# Substitutions in an antibody Fv modelled against a PemK-like protein

The target was a PemK-like protein from Acidithiobacillus, possibly a single domain of it, and the binder was an antibody Fv.

Target sequence: MNIERMDPGDVVYGPFPAKVIKDATKMNHYCLVLSVDRDSGLFLAAIGTSNHIDSSPLPTELLVSRQEDIRKAKLKKPTRFDVSEMAWLSADVFVECGNIRFSQKLIYGFFKSCKAAGLLKEEEYD

Starting design: VH: QVQLVQSGAEVKKPGASVKVSCKASGYTSRILIIHWVRQAPGQGLEWMGWIFLNFNGQNYTQMFQGRVTMTRDTSISTAYMEVSRLRSDDTAVYYCARRSFDDDVLYAIRVWGKGTTVTVSS VL: QSALTQPPSASGSPGQSVTISCTGTSSDVGDDEYVSWYQQHPGKAPKLMIYEDSKRPSGVPDRFSGSKSGNTASLTVSGLQAEDEADYYCSSESDDFTPVFGGGTKLTVL

The predicted pose of the binder on its target:
Amino acid sequence: MNIERMDPGDVVYGPFPAKVIKDATKMNHYCLVLSVDRDSGLFLAAIGTSNHIDSSPLPTELLVSRQEDIRKAKLKKPTRFDVSEMAWLSADVFVECGNIRFSQKLIYGFFKSCKAAGLLKEEEYD
Amino acid sequence: QVQLVQSGAEVKKPGASVKVSCKASGYTSRILIIHWVRQAPGQGLEWMGWIFLNFNGQNYTQMFQGRVTMTRDTSISTAYMEVSRLRSDDTAVYYCARRSFDDDVLYAIRVWGKGTTVTVSS
Amino acid sequence: QSALTQPPSASGSPGQSVTISCTGTSSDVGDDEYVSWYQQHPGKAPKLMIYEDSKRPSGVPDRFSGSKSGNTASLTVSGLQAEDEADYYCSSESDDFTPVFGGGTKLTVL
């Protein structure tokens, strides 16, 4: 997809680098867009998984599990995005699906998981 | 420190347009929603619409019948609200305001600008 | 017209408690809607006092309390002080960012 159309909170589908293992796979994953660098054509992706969906999410994880949210985000199953498992990836090999920006609760989870992963500072309020 | 800085007061004639700016400073968020709320003299708060600051997405109340345009300039972290075909009953204080997703405050508007007074008179 | 009904005024003496109501339909104030309360002094921007029906943001004294039962939300100001004289607005919304405001209540401290 075109990097100019990509925004934080997007849900995209494409190849995420397998961890270093002897039988590495080229499996496509749903990924959450954390940040976009339009000058480089790269975006920062958090990997999605449908494994262990019944476990409570870690502070670095965003869980999309309500059926309405799954449908609106254009996911097929309950999905856990692990913000601590991220990579800078090329947008050209990804397909646009949906986003999580329709929900205040999911936006909050996005920010909370990013803060827990060290990507954001706390804001100060009066 | 997160702040919203609005443009100065405006005096306009009926039929003109006004464009109010709202600069968001001190934030690190990649997802921000700017609300516009107006308040006529002696009246209550009236929600006008919202816009995302850093990407496409917006919603307006039907009450303004296509007279309101909300825009943004992401490079300077600024949202704009323009009211066209001004009438005397558009005289109000126009607030920009934002939500916070960086703390536990949900389902509420957390940070308010100081307001921009728009006076429409002949 | 406001979808949320508040009394236009309320009053109390210093040290007393005052409760301001905010009533809507079940689609405006129900289990899936969240109520917030804003304080506004003359010439000033609104300030958030209560969110998610009953929670206080940091910096808001605990003499401000919120509750919700059925289609009615309530703001209670206990230990009333002169600086509490202001306009108070309730607001309701669901998960979609679209607030509805009440008409406001002018609180007078006698």

The site comprised the target's helix from Q104 to F111, the preceding loop at R101–S103, D7 and P8 near the N terminus, and the acidic C-terminal stretch E123–D126. Binder residues carry a VH or VL prefix, and numbering is sequential along each chain.

All structures and binding effects were computed, and none was measured. Each variant was made from, and compared with, the best design so far, called the baseline.

## VH I31→F

Against the starting design, VH I31→F was predicted to bind better. In CDR-H1, the isoleucine had rested against target I107, F110 and F111. The phenylalanine kept I107 and F110 and reached P8 and R101, although the contact with F111 lapsed, as did those of VH Q1, V2 and S29. The larger ring probably bridged the helix and neighbouring loops more fully. This variant became the baseline.

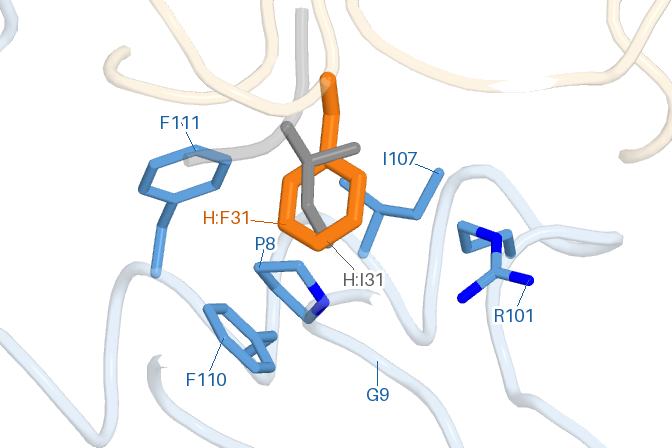
VH I31→F is shown with target P8, R101, I107, F110 and F111, with the old side chain gray, the new one orange and target residues blue. Each close-up shows one of several predicted models, with close polar atoms joined by dashes; the text goes by what most predictions agree on, which may be fewer bonds.

## VH F55→H

The VH F55→H change was predicted to hurt binding severely. The CDR-H2 phenylalanine had lain against target D7 and R101, whereas the histidine variant could not be placed reliably on the target. A more polar ring may have suited this surface poorly, but no contacts could confirm that.

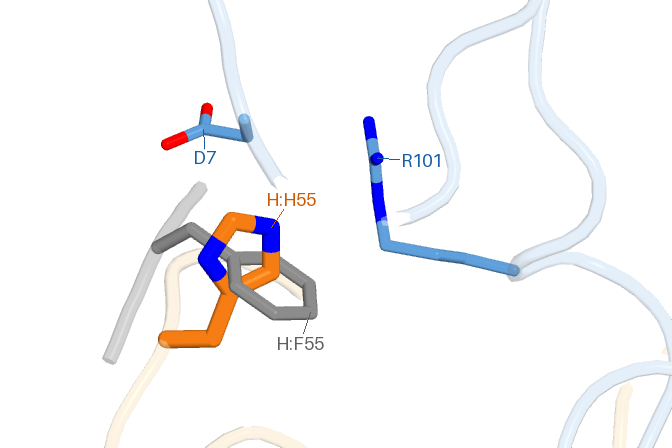
VH F55→H is shown with target D7 and R101.

## VH D102→T

For the VH D102→T variant, the predicted strength of binding grew. The CDR-H3 aspartate had touched target Y125 and made a backbone hydrogen bond to it. Threonine lay against both F111 and Y125 and hydrogen-bonded to the backbone of D126, while VH R30 gained a salt bridge with target E124. Removing a negative charge beside the acidic C terminus plausibly helped. The substitution was carried forward with VH F31 as the new baseline.

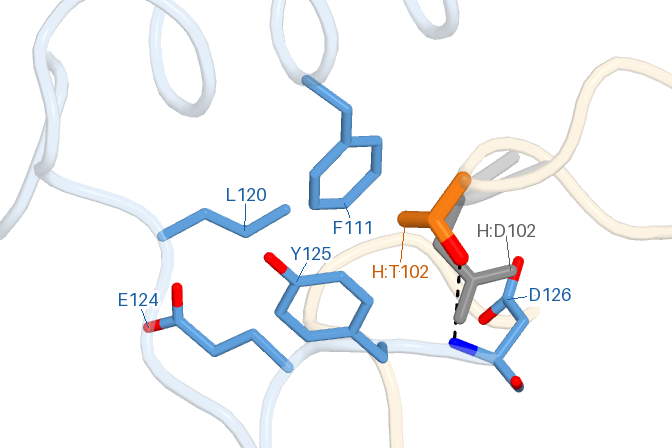
VH D102→T is shown with target F111, L120, E124, Y125 and D126.

## VH V105→I

Following VH V105→I, the target was predicted to be bound about as well as by the baseline. Neither side chain at this CDR-H3 position engaged the target consistently, so the added carbon presumably had little to act on. The baseline was retained.

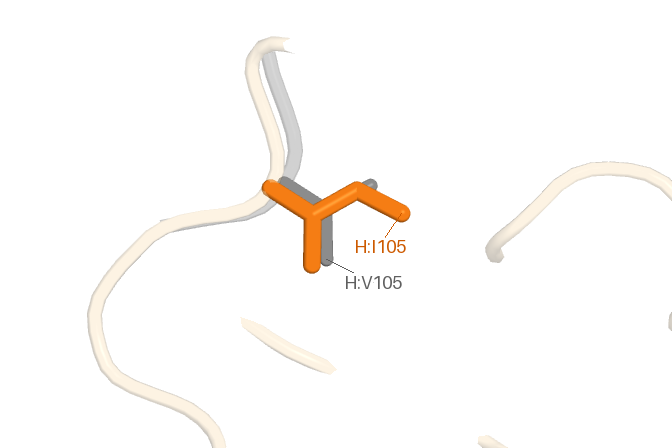
VH V105→I is shown with no target residue close enough to be drawn.

## VH Y107→R

Relative to the baseline, VH Y107→R gave worse predicted binding. The CDR-H3 tyrosine had lain against target Q104 and made a backbone hydrogen bond to it, while arginine only grazed Y108. VL S94 also lost its backbone hydrogen bond to Q104, and VL F97 its contact with target R101. The ring may have supported both chains around the start of the helix in a way a flexible, charged side chain could not.

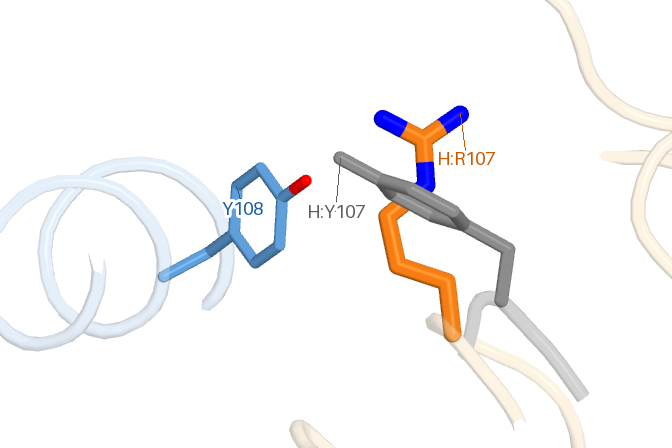
VH Y107→R is shown with target Y108, the old binder laid onto the new pose.

## VH Y107→S

The VH Y107→S change was expected to hurt binding. Serine kept only a marginal contact with target Q104, without the backbone hydrogen bond. VH R99 lost its packing against Q104, and VH R30 its bonds to target L34 and E124. A new salt bridge from VH D103 to target K115, and a contact from VL D95 to K105, apparently did not compensate.

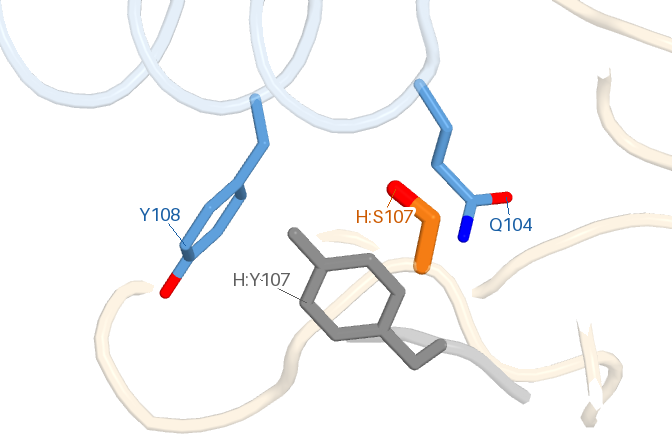
VH Y107→S is shown with target Q104 and Y108, the old binder laid onto the new pose.

## VH F31→L

For the VH F31→L variant, the modelled strength of binding shrank sharply. In the baseline, the ring spanned target P8, R101, I107, F110 and F111, of which leucine retained only F110. The adjacent VH R30 lost its hold on target P8, L34 and E124, although VH V2 gained a contact with Y125. Hydrophobicity alone appeared insufficient without the reach and flat face of the ring.

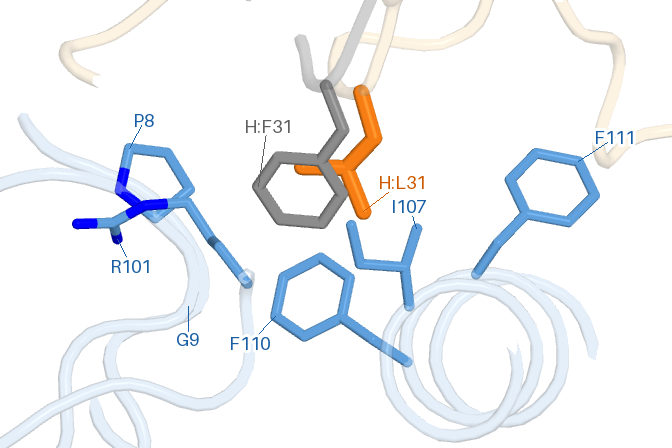
VH F31→L is shown with target P8, R101, I107, F110 and F111.

## VH D104→N

Following VH D104→N, the target was predicted to be bound far worse than by the baseline. The CDR-H3 aspartate had hydrogen-bonded to target Y108, but asparagine made no lasting contact, and VH T102 parted from target Y125. Since the side chains are similar in size, the carboxylate probably mattered as the stronger acceptor for the tyrosine hydroxyl.

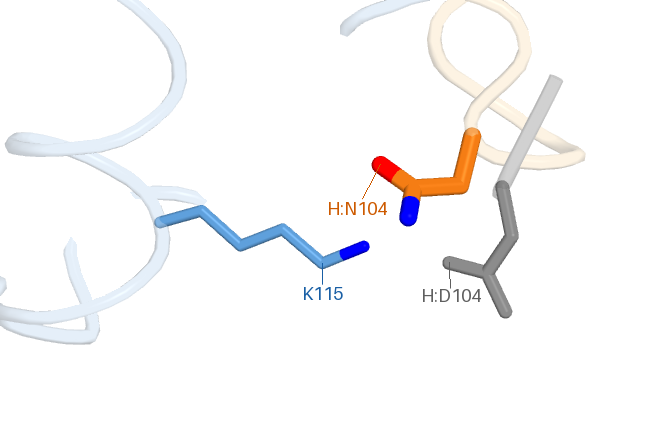
VH D104→N is shown with target K115, the old binder laid onto the new pose.

## VH F31→A

Compared with the baseline, VH F31→A was far worse in predicted binding. No reliable complex emerged, so its contacts could not be assessed. A methyl group presumably left vacant the space the ring had filled between target P8 and the helix.

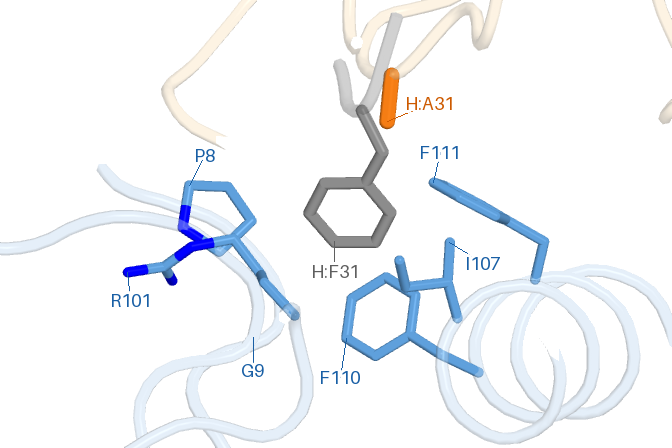
VH F31→A is shown with target P8, R101, I107, F110 and F111.

## VH Y107→Q

The VH Y107→Q change was predicted to hurt binding greatly. Glutamine kept neither the packing nor the backbone hydrogen bond with target Q104. The Fv settled in a different position, and VH R30 lost target P8, L34 and E124. Because the lost bond at Q104 involved the backbone, the tyrosine ring may have served partly to hold CDR-H3 in place.

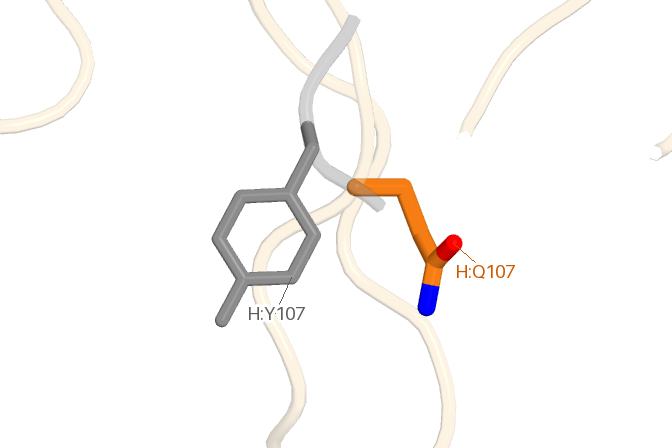
VH Y107→Q is shown with the old binder laid onto the new pose and no target residue close enough to be drawn.

## VH R98→N

For the VH R98→N variant, the predicted strength of binding persisted, and the baseline stood. This CDR-H3 arginine had formed a salt bridge with target E123 in the starting design, but in the baseline it only brushed D126. Asparagine made no consistent contact. VH R30 lost its bonds to target L34 and E124, and VH F52 its contact with I107, so those interactions may not have been essential.

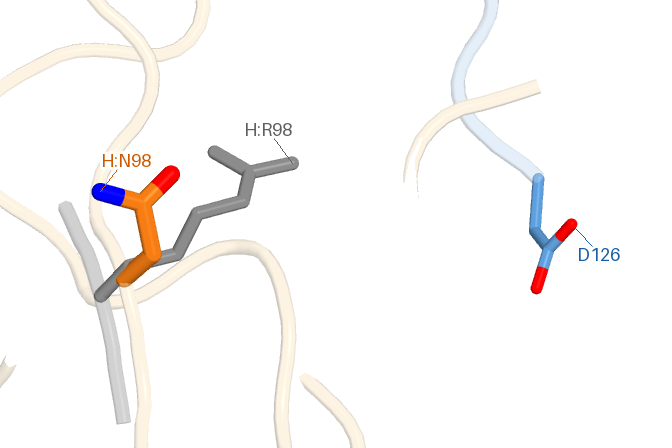
VH R98→N is shown with target D126.

## VH Y107→T

Following VH Y107→T, the target was expected to be bound much less well than by the baseline. Threonine scarcely reached target Q104 and lacked the backbone hydrogen bond. VH F101 also left Q104, and VH T102 left target F111 and Y125, while VL D95 gained a contact with K105. These losses along CDR-H3 again suggested that the tyrosine supported the loop.

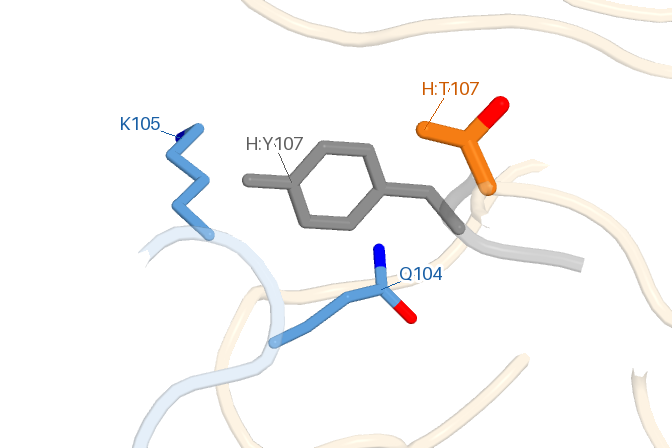
VH Y107→T is shown with target Q104 and K105.

## VH F31→I

Against the baseline, VH F31→I gave far worse predicted binding. It restored the starting residue, now alongside VH T102. Isoleucine met target I107, F110 and F111 but not P8 or R101. The Fv moved on the target, and VH R30 lost P8, L34 and E124. As with leucine, an aliphatic side chain seemed unable to bridge helix and loops.

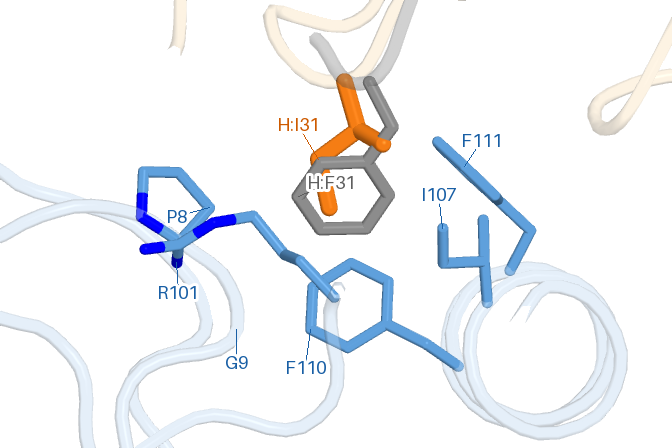
VH F31→I is shown with target P8, R101, I107, F110 and F111.

## VH T102→S

The VH T102→S change was predicted to be roughly neutral for binding and was not carried forward. Serine touched target E123 in place of the threonine's contacts with F111, Y125 and D126, and VH D104 gained packing against target Y108. This suggested that threonine's earlier advantage owed more to removing the aspartate's charge than to its own particular contacts.

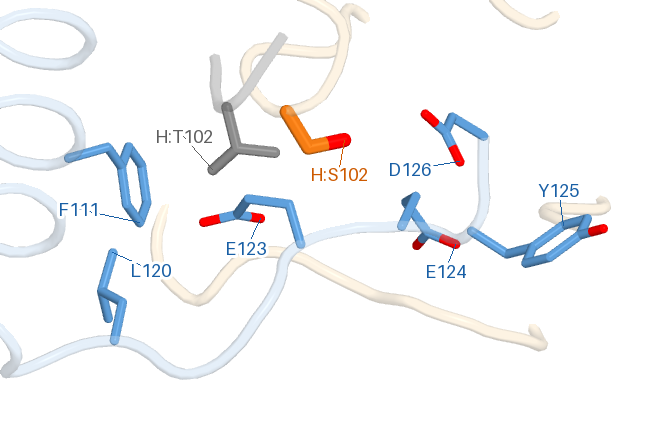
VH T102→S is shown with target F111, E123, E124, Y125 and D126.

## VH F55→W

For the VH F55→W variant, the computed strength of binding fell steeply. Tryptophan kept target P8 and R101 but lost D7, while VH T102 gained packing against D126. The bulkier ring may have fitted poorly, although such modest contact changes did not explain the size of the decline.

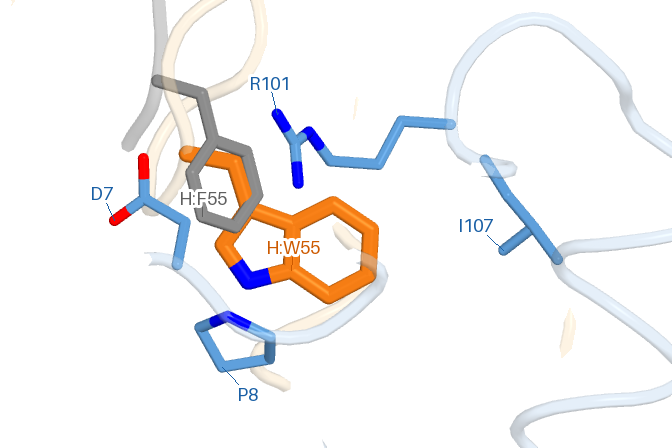
VH F55→W is shown with target D7, P8, R101 and I107.

## VL D95→S

Following VL D95→S, the target was predicted to be bound far more weakly than by the baseline. The CDR-L3 aspartate had hydrogen-bonded to target S103 and to the backbone of Q104 and K105, despite the like charge of D69 nearby. Serine lost these contacts, VH R99 and F101 lost their packing against Q104, and VH T102 lost its bond to D126. The carboxylate had probably capped the start of the helix, where free backbone amides favor a negative partner.

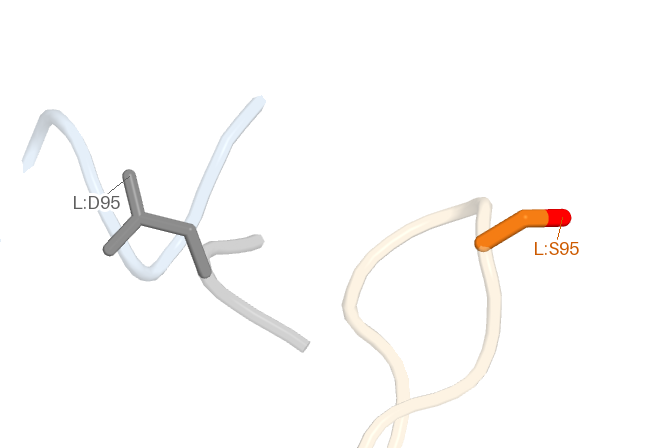
VL D95→S is shown with the old binder laid onto the new pose and no target residue close enough to be drawn.

## VH F55→V

Relative to the baseline, VH F55→V gave about equivalent predicted binding and was not adopted. Valine kept target D7 and R101 but lost P8, and the neighbouring VH N56 gained hydrogen bonds to D7 that may have offset the loss. Given the histidine and tryptophan results, a nonpolar side chain of limited bulk appeared to matter more than aromaticity.

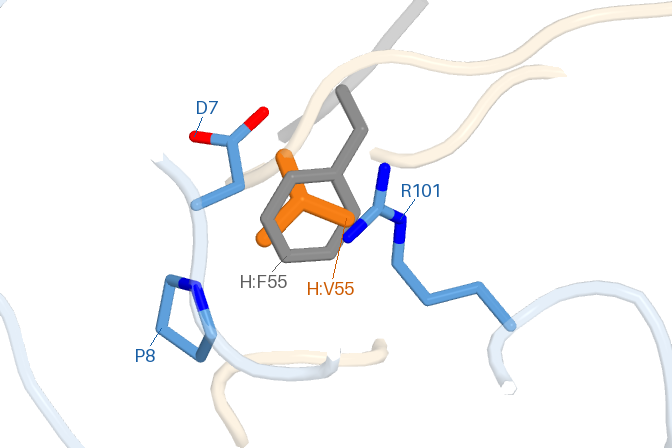
VH F55→V is shown with target D7, P8 and R101.

## Final design

The best design carried VH I31→F and VH D102→T. It was predicted to bind far better than the starting design, and its interface was modelled with confidence.

Final sequence: VH: QVQLVQSGAEVKKPGASVKVSCKASGYTSRFLIIHWVRQAPGQGLEWMGWIFLNFNGQNYTQMFQGRVTMTRDTSISTAYMEVSRLRSDDTAVYYCARRSFTDDVLYAIRVWGKGTTVTVSS VL: QSALTQPPSASGSPGQSVTISCTGTSSDVGDDEYVSWYQQHPGKAPKLMIYEDSKRPSGVPDRFSGSKSGNTASLTVSGLQAEDEADYYCSSESDDFTPVFGGGTKLTVL

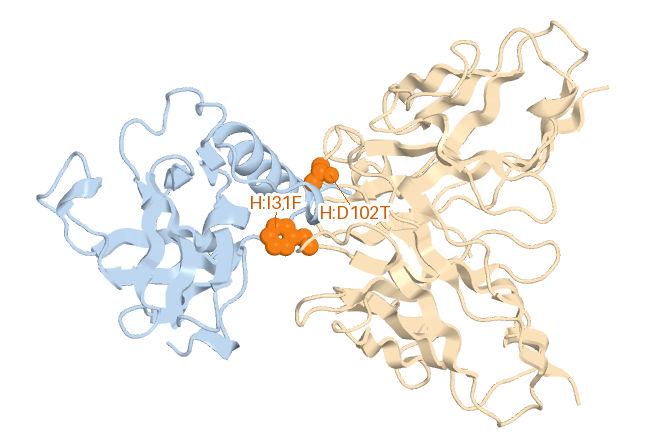
The final complex is shown with the target pale blue, the binder pale orange and the side chains that differ from the start as orange spheres.

## What the predictions favored

The predictions favored phenylalanine at VH 31, bridging target P8 and R101 to the hydrophobic helix face of I107, F110 and F111. Leucine, isoleucine and alanine were poor replacements. Around target Q104, they favored VL D95 against the start of the helix and tyrosine at VH 107, where every non-aromatic substitute tested fared worse. VH R99, VH F101 and VL F97 also lined this region but were never varied.

Aspartate was preferred to asparagine at VH 104, opposite target Y108. At VH 102, beside the acidic C terminus, the preference ran against aspartate and toward a small, uncharged threonine or serine. VH 55 accepted phenylalanine or valine against target D7 and R101, while histidine and tryptophan were residues to avoid. The substitutions at VH 98 and VH 105, both largely clear of the target in the baseline, made little difference to predicted binding.